User: The target is a pyridoxamine 5'-phosphate oxidase N-terminal domain-containing protein from Desulfovibrionaceae: MTDTAQLSSCQELISKQNILVLATQGKDGVHTSLMAYANSADCREIYMVSGKGSQKWQNLLQNPQVSLLIDDREGKIPGKRHKIKALTVKGTFSPVASETEIKMITDAIAETAPSIAAVFSGPGNSIIRISLESFQMLNGPQDSFYIEL

The starting design is a 94-residue minibinder: SISLTEVDFDNFEERVFLMDRVFDMMKEHRDEFRKVFDSGDMDKFIELVVRTFKEKYGLSEEDKKLLENFMKENAYKGNPKLFREVLRRVLYKN

Modelled complex:
């Protein structure tokens, strides 16, 4: 598989899925959570929403480095795990500062996860924007590749 | 039937799950919801949500109030323009 085909495979998985595992780290250790997400059109950013009181939000304020796990296990029959694609994504959290960026991100979220955008419209919530830095793909136990972005 | 007294309305993910149910129901009744949405009357829209949700899932009187309050929180107490835009997308973009 060529480097272009490898990148396209990662981008296809990111674009087709809508739930990931977010790993964050703060002074109290590592925290994981199941998150709905949207992605930028070029698959260079991932967007999530969280309540400002959550452990993941507190961790991100202390340490912006994250790991994301995106996979296609949903709908797969138990016992066929060797057919699951599992993508580990390293990235960095950055706050969203401008109204233009907020509008772009909320439009992206509403396109794929309108219920999230609707609840985000209420008070007490924050956008988690992740700039993606690398991909580690596992296509079953013996098929893997790594991409630095 | 669905019991809303067990929903933690301070939990973002539980609020999203409830809104998913509302949107699924709205998609099944698009023509009726479009008419009320186009009128611009959000109070009537929320009344339609509560009535139709009760018909689909069942609700006690307490749960009807909880759902009504939930919808009002999202519709009025943050970014009402964003909320209306999301509703429009759910009703018209498929």
């Amino acid at each position: 598989m060529t480097d272009t085909a490898q990148l396209s495979s990662c981008q296809e998985l990111i674009s087709k899925q809508n739930i990931l595992v977010l790993a964050t780290q703060g002074k109290d250790g590592v925290h994981t959570s199941l998150m709905a997400y949207a992605n930028s059109a070029d698959c260079r950013e991932i967007y999530m929403v969280s309540g400002k009181g959550s452990q993941k939000w507190q961790n991100l304020l202390q340490n912006p480095q994250v790991s994301l796990l995106i996979d296609d296990r949903e709908g797969k029959i138990p016992g066929k795990r060797h057919k699951i694609k599992a993508l580990t994504v390293k990235g960095t959290f950055s706050p969203v500062a401008s109204e233009t960026e907020i509008k772009m991100i909320t439009d992206a979220i509403a396109e794929t996860a309108p219920s999230i955008a609707a609840v985000f419209s209420g008070p007490g919530n924050s956008i988690i924007r992740i700039s993606l830095e690398s991909f580690q793909m596992l296509n079953g136990p013996q098929d893997s590749f790594y991409i630095e972005l | 039937s669905i019991s809303l007294t067990e929903v933690d309305f301070d939990n973002f993910e539980e609020r999203v799950f409830l809104m998913d149910r509302v949107f699924d129901m709205m998609k099944e009744h698009r023509d009726e919801f479009r008419k009320v949405f186009d009128s611009g009357d959000m109070d009537k829209f929320i009344e339609l949500v509560v009535r139709t949700f009760k018909e689909k899932y069942g609700l006690s009187e307490e749960d009807k109030k909880l759902l009504e309050n939930f919808m009002k929180e999202n519709a009025y107490k943050g970014n009402p323009k964003l909320f209306r835009e999301v509703l429009r997308r759910v009703l018209y973009k498929n």

Where do they meet?

Reply: Mainly along the target's helical stretch from Thr106 to Ser121 and the loop after it. The binder's helix 1 lays Phe12, Val16, Met19 and Phe23 across a surface that includes target Val49, Ser115, Ala118 and Val119. Its helix 4 adds Leu82, Phe83, Val86 and Val90, while its Arg89 pairs with target Asp107 and Glu111. All structures and outcomes here are computed, so each verdict comes from a prediction rather than an experiment.

User: What happens with F12N in helix 1 and G78Y in a loop?

Reply: The pair is predicted to weaken binding. Binder Phe12 rests against target Val49, Ile116, Val119 and Asn125, whereas the smaller, polar Asn12 keeps only the valines. Binder Tyr78 settles onto target Ser121 through Pro123, which glycine only grazes. Losing the ring at position 12 may outweigh that gain, though this design cannot separate the mutations.

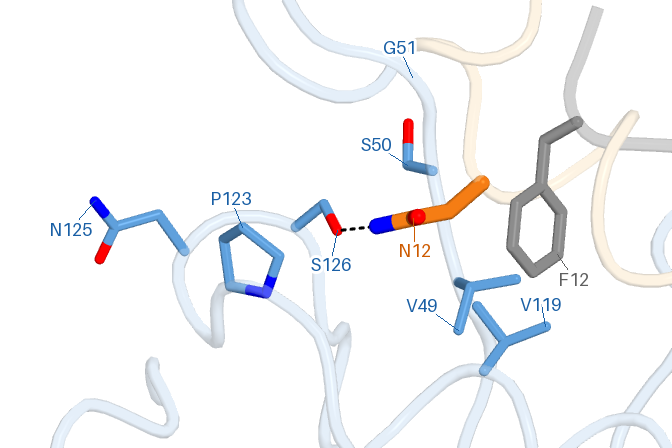
F12N is shown with the old side chain in gray, the new one in orange and target residues, including Val49, Val119 and Asn125, in blue. Dashes in these pictures mark polar contacts in a single prediction; the text goes by what most predictions agree on, which may be fewer bonds.

User: And S3N, near the binder's N-terminus?

Reply: Predicted binding is essentially unchanged. Neither serine nor asparagine makes lasting contact with the target from this loop, so the swap probably has little to act on. The starting design remains the baseline.

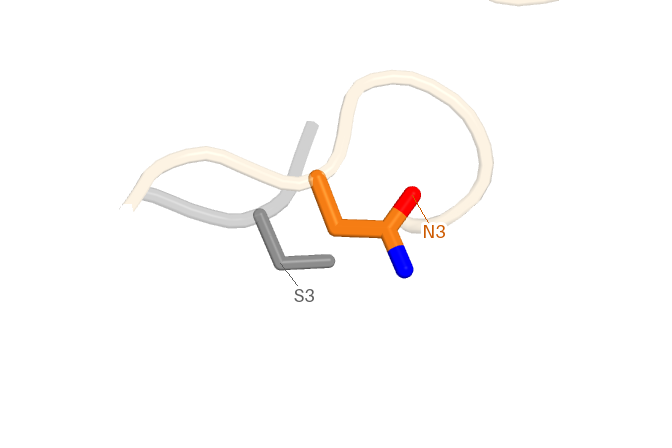
S3N is shown, with no target residue near enough to draw.

User: How about E13G in helix 1 with L82K in helix 4?

Reply: The calculation disfavors them. Glycine removes binder Glu13's salt bridge to target Lys56 and generally makes helices less stable. Binder Lys82 gains a hydrogen bond to target Thr106 and a salt bridge to Asp107, but gives up leucine's nonpolar contact with target Phe120. Either mutation could be responsible, and neither is kept.

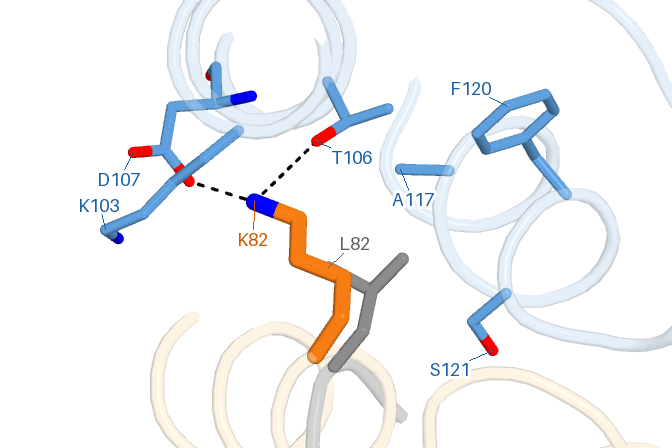
L82K is shown near target Thr106, Asp107, Phe120 and Ser121.

User: What does N74L do in helix 3?

Reply: It makes little difference to computed binding. Binder Asn74 has a backbone hydrogen bond with target Ser121, and leucine instead leans on target Val119. A nonpolar contact may be compensating for a polar one.

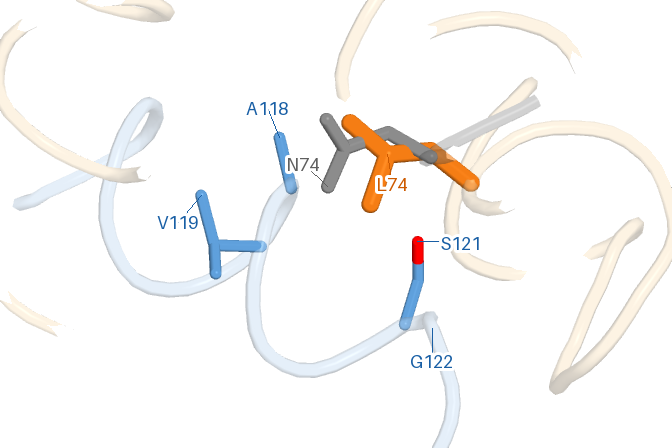
N74L appears beside target Ala118, Val119, Ser121 and Gly122.

User: What about F12M and D20T, both in helix 1?

Reply: Together they are neutral in the calculation. Binder Met12 keeps target Val49 and Asn125, exchanging Ile116 and Val119 for Ser50 and Gly51. Binder Thr20 hydrogen-bonds to target Ser115 just as aspartate does. A long hydrophobic side chain seems able to stand in for the ring, at least in this pairing.

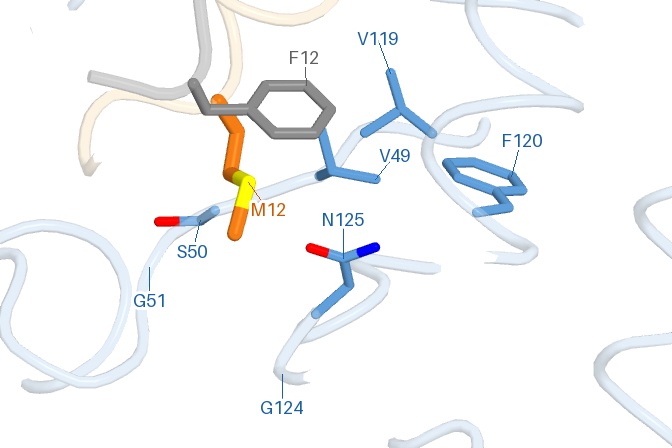
F12M is shown among target Val49, Ser50, Gly51 and Asn125.

User: And R21Y in helix 1 with the loop mutation K77G?

Reply: Modelled binding stays level, so the baseline is still the starting design. Binder position 21 has no persistent target contact as arginine or tyrosine, and position 77 only brushes target Pro123 as lysine or glycine. Both appear peripheral to the interface.

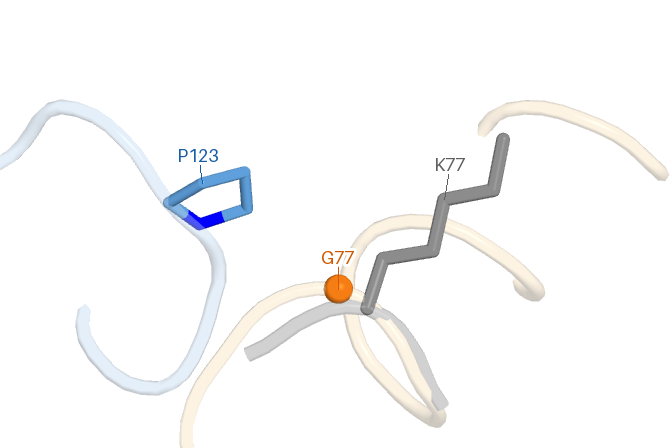
K77G is shown next to target Pro123.

User: How does E13K fare with L82W?

Reply: This design is predicted to weaken binding greatly. Binder Lys13 touches target Ala36, but the salt bridge to target Lys56 is gone and the like charges may repel. The bulky binder Trp82 reaches target Ile102 while losing Phe120. Binder Phe12 also slips away from target Ile116 and Asn125. The cost cannot be assigned to either mutation alone.

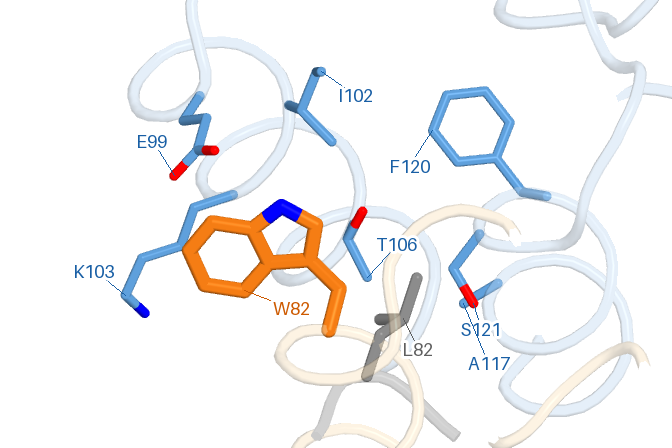
L82W is shown with target Ile102, Thr106, Phe120 and Ser121.

User: What about R15F in helix 1?

Reply: The calculation shows no real preference. Binder Arg15 lies against target Val119 and hydrogen-bonds to Asn125, while phenylalanine hardly reaches Val119. Nearby contacts shift both ways, with binder Val16 gaining target Ala36 and binder Met19 losing target Val119. The arginine's contacts look dispensable.

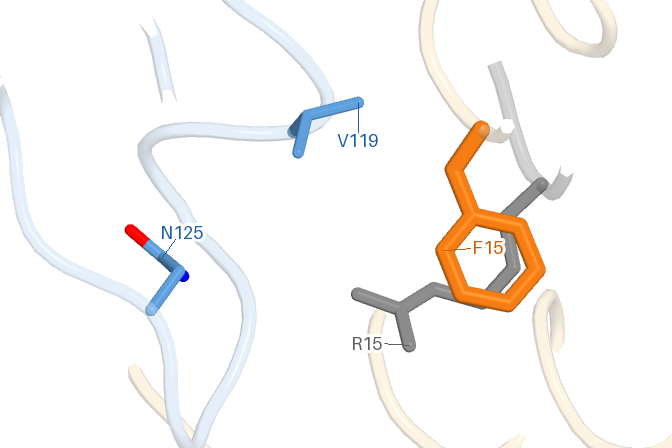
R15F appears alongside target Val119 and Asn125.

User: What happens when V16I, in helix 1, is combined with K77G?

Reply: The combination is predicted to strengthen binding and becomes the baseline. Binder Ile16 keeps valine's contacts with target Ser115, Ile116 and Val119 and, being one carbon larger, also reaches Ala36. Binder Gly77 still only skims target Pro123. Elsewhere, binder Phe17 meets target Ile19, and binder Glu13 loses its salt bridge. Fuller hydrophobic packing by isoleucine is the likelier cause, since K77G changes little alongside R21Y, but neither mutation is tested alone.

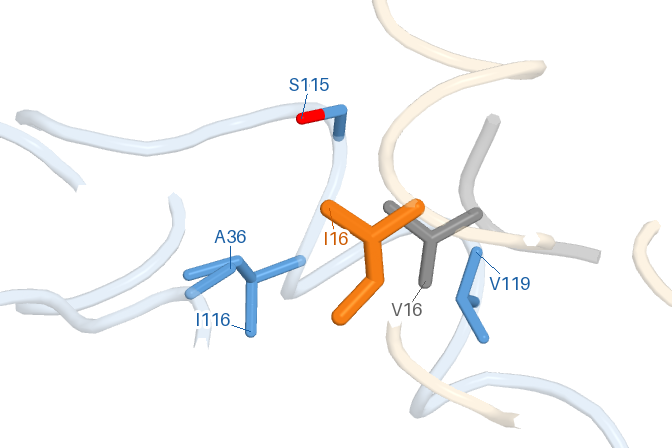
V16I is shown amid target Ala36, Ser115, Ile116 and Val119.

User: On that baseline, what does N74W do?

Reply: It is disfavored by the calculation. Binder Trp74 trades the backbone hydrogen bond with target Ser121 for a bond to the backbone of Ala118, and lies against Val119 and Gly122. Meanwhile, binder Ile16 loses target Ser115, and binder Arg89 loses its salt bridge to target Glu111. Since leucine is tolerated here, the large indole may be unsettling the surrounding fit.

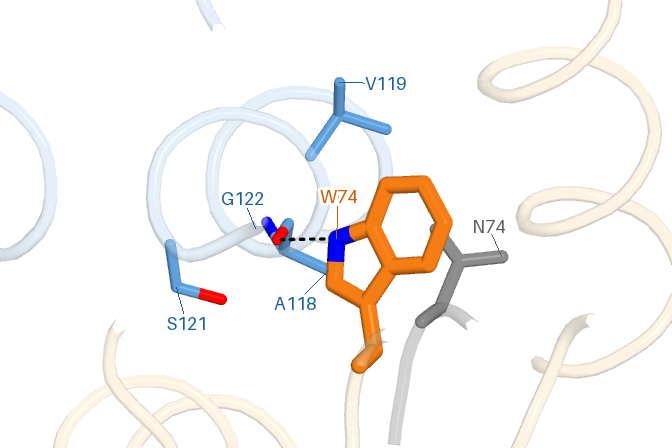
N74W is shown by target Ala118, Val119, Ser121 and Gly122.

User: And R15G?

Reply: Expected binding hardly moves, and the mutation is not carried forward. Removing the side chain leaves only a faint contact with target Val119, while binder Glu13 regains its salt bridge to target Lys56. As with phenylalanine, the result suggests that binder position 15 contributes little.

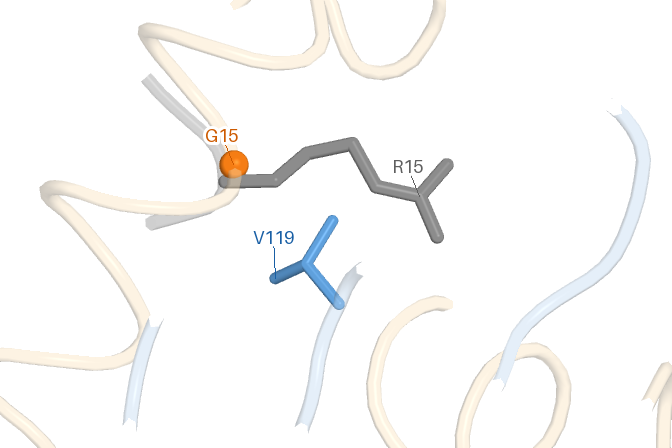
R15G is shown beside target Val119.

User: What does F12N do by itself?

Reply: The mutation is predicted to weaken binding. In this baseline, binder Phe12 covers target Val49, Ser50, Gly51 and Asn125. Asparagine keeps Val49 and hydrogen-bonds to Asn125 but leaves the others, and binder Phe17 loses target Ile19. With methionine apparently tolerated, the inference is that this spot needs nonpolar bulk, which a new hydrogen bond does not replace.

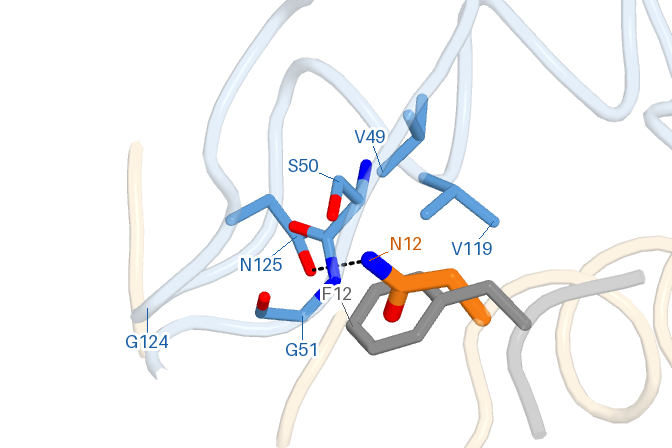
F12N appears with target Val49, Ser50, Gly51 and Asn125.

User: How about E13Q?

Reply: The calculation favors it, and it joins V16I and K77G in the baseline. Before the mutation, binder Glu13 sits against target Leu34 and Met35, with no salt bridge. Glutamine keeps Met35 and hydrogen-bonds to the backbone of target Ala36 and Val49, both in strands. Its neutral amide can donate as well as accept hydrogen bonds, whereas a carboxylate only accepts. That probably suits these backbone groups and avoids placing a charge against nonpolar side chains.

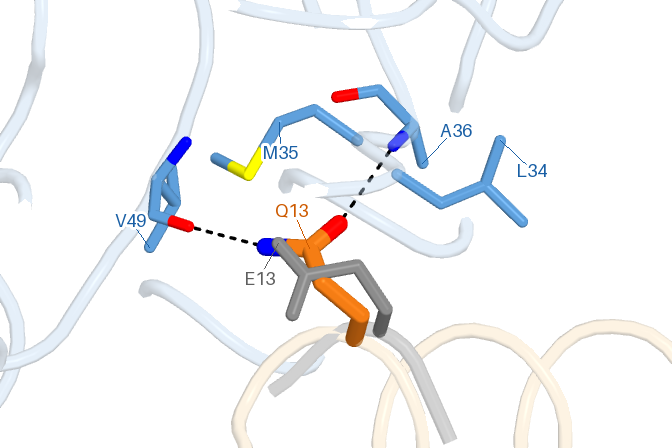
E13Q is shown with target Leu34, Met35, Ala36 and Val49.

User: What about E73D in helix 3?

Reply: No meaningful change in binding is predicted. Either acidic residue sits at the fringe of the site, scarcely meeting target Gly122 and Pro123, so shortening the side chain likely removes nothing important.

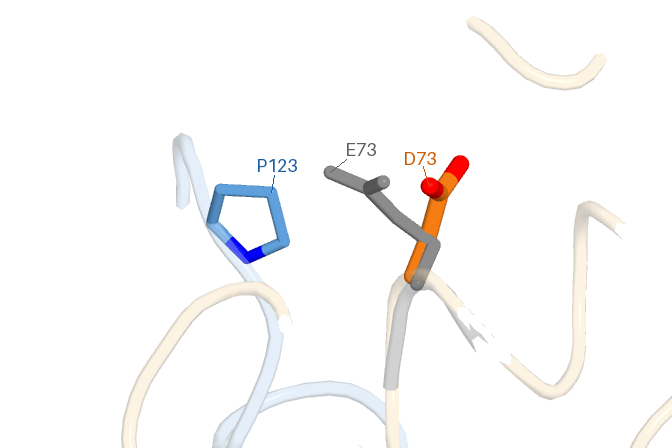
E73D is shown near target Pro123.

User: And M19L in helix 1 with F83Y in helix 4?

Reply: This design comes out about even with the baseline in the calculation. Binder Leu19 retains target Ser115 but lacks methionine's reach to Ala118 and Val119. Binder Tyr83 keeps target Ala118 and loses Ser121. The contacts do not explain why this thinner packing costs so little.

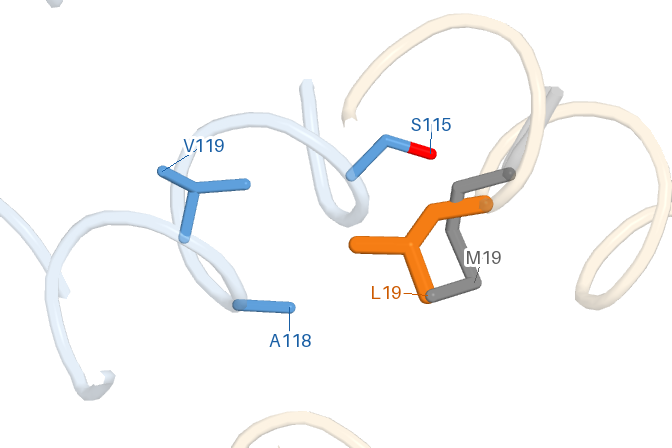
M19L appears beside target Ser115, Ala118 and Val119.

User: What happens with N74L and G77K together?

Reply: They leave predicted binding about where it is. Binder Leu74 replaces the backbone hydrogen bond to target Ser121 with packing against Ala118, and the restored binder Lys77 rests on target Pro123. This fits the earlier tolerance at both positions, and neither mutation is adopted.

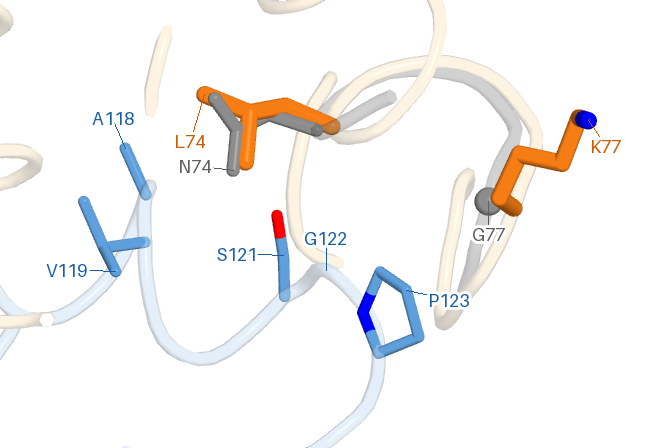
N74L and G77K are shown with target Ala118, Val119, Ser121, Gly122 and Pro123.

User: Which design is best overall?

Reply: The one carrying E13Q, V16I and K77G. It is predicted to bind far more strongly than the starting design, and its interface is modelled with confidence.

Its sequence is: SISLTEVDFDNFQERIFLMDRVFDMMKEHRDEFRKVFDSGDMDKFIELVVRTFKEKYGLSEEDKKLLENFMKENAYGGNPKLFREVLRRVLYKN

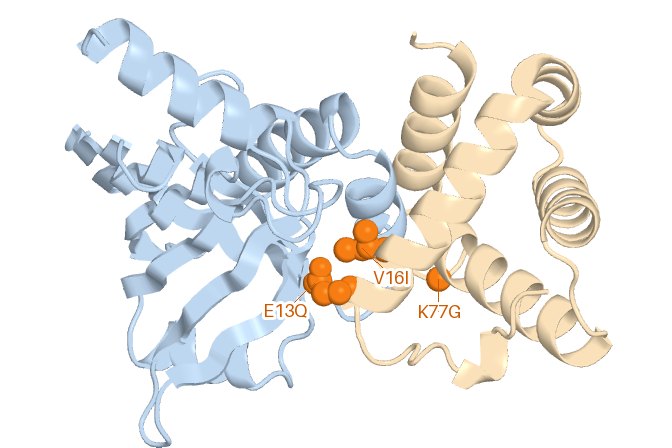
The whole final complex is shown with the target in pale blue, the binder in pale orange and the side chains that differ from the start as orange spheres.

User: What does this target want from a binder?

Reply: The predictions favor a close fit along the binder's helix 1. Position 12 suits a large hydrophobic residue, phenylalanine or perhaps methionine, against target Ser50, Gly51 and Asn125. Binder position 13 suits glutamine, whose amide can bond to the target's strand backbone. At binder position 16, isoleucine appears to bridge target Ala36 and the helix bearing Ile116 and Val119.

The favored design also keeps the binder's nonpolar Phe23, Leu82, Phe83, Val86 and Val90 along target Pro114 to Ser121. Around them, binder Asp20 hydrogen-bonds to target Ser115, binder Asn74 and Asn79 bond to target Ser121, and binder Arg89 and Lys93 meet the acidic patch of target Asp107 and Glu111. Most of these are never mutated alone, so their individual worth is uncertain. Binder positions 3, 15, 21, 73 and 77 appear tolerant of the substitutions tried.

The predictions disfavor a small polar asparagine at binder position 12 and a bulky tryptophan at 74, even when each adds a hydrogen bond. They also disfavor E13G with L82K and, more strongly, E13K with L82W. What they favor is keeping the hydrophobic face intact and refining it with side chains of similar size that better match the neighboring target surface.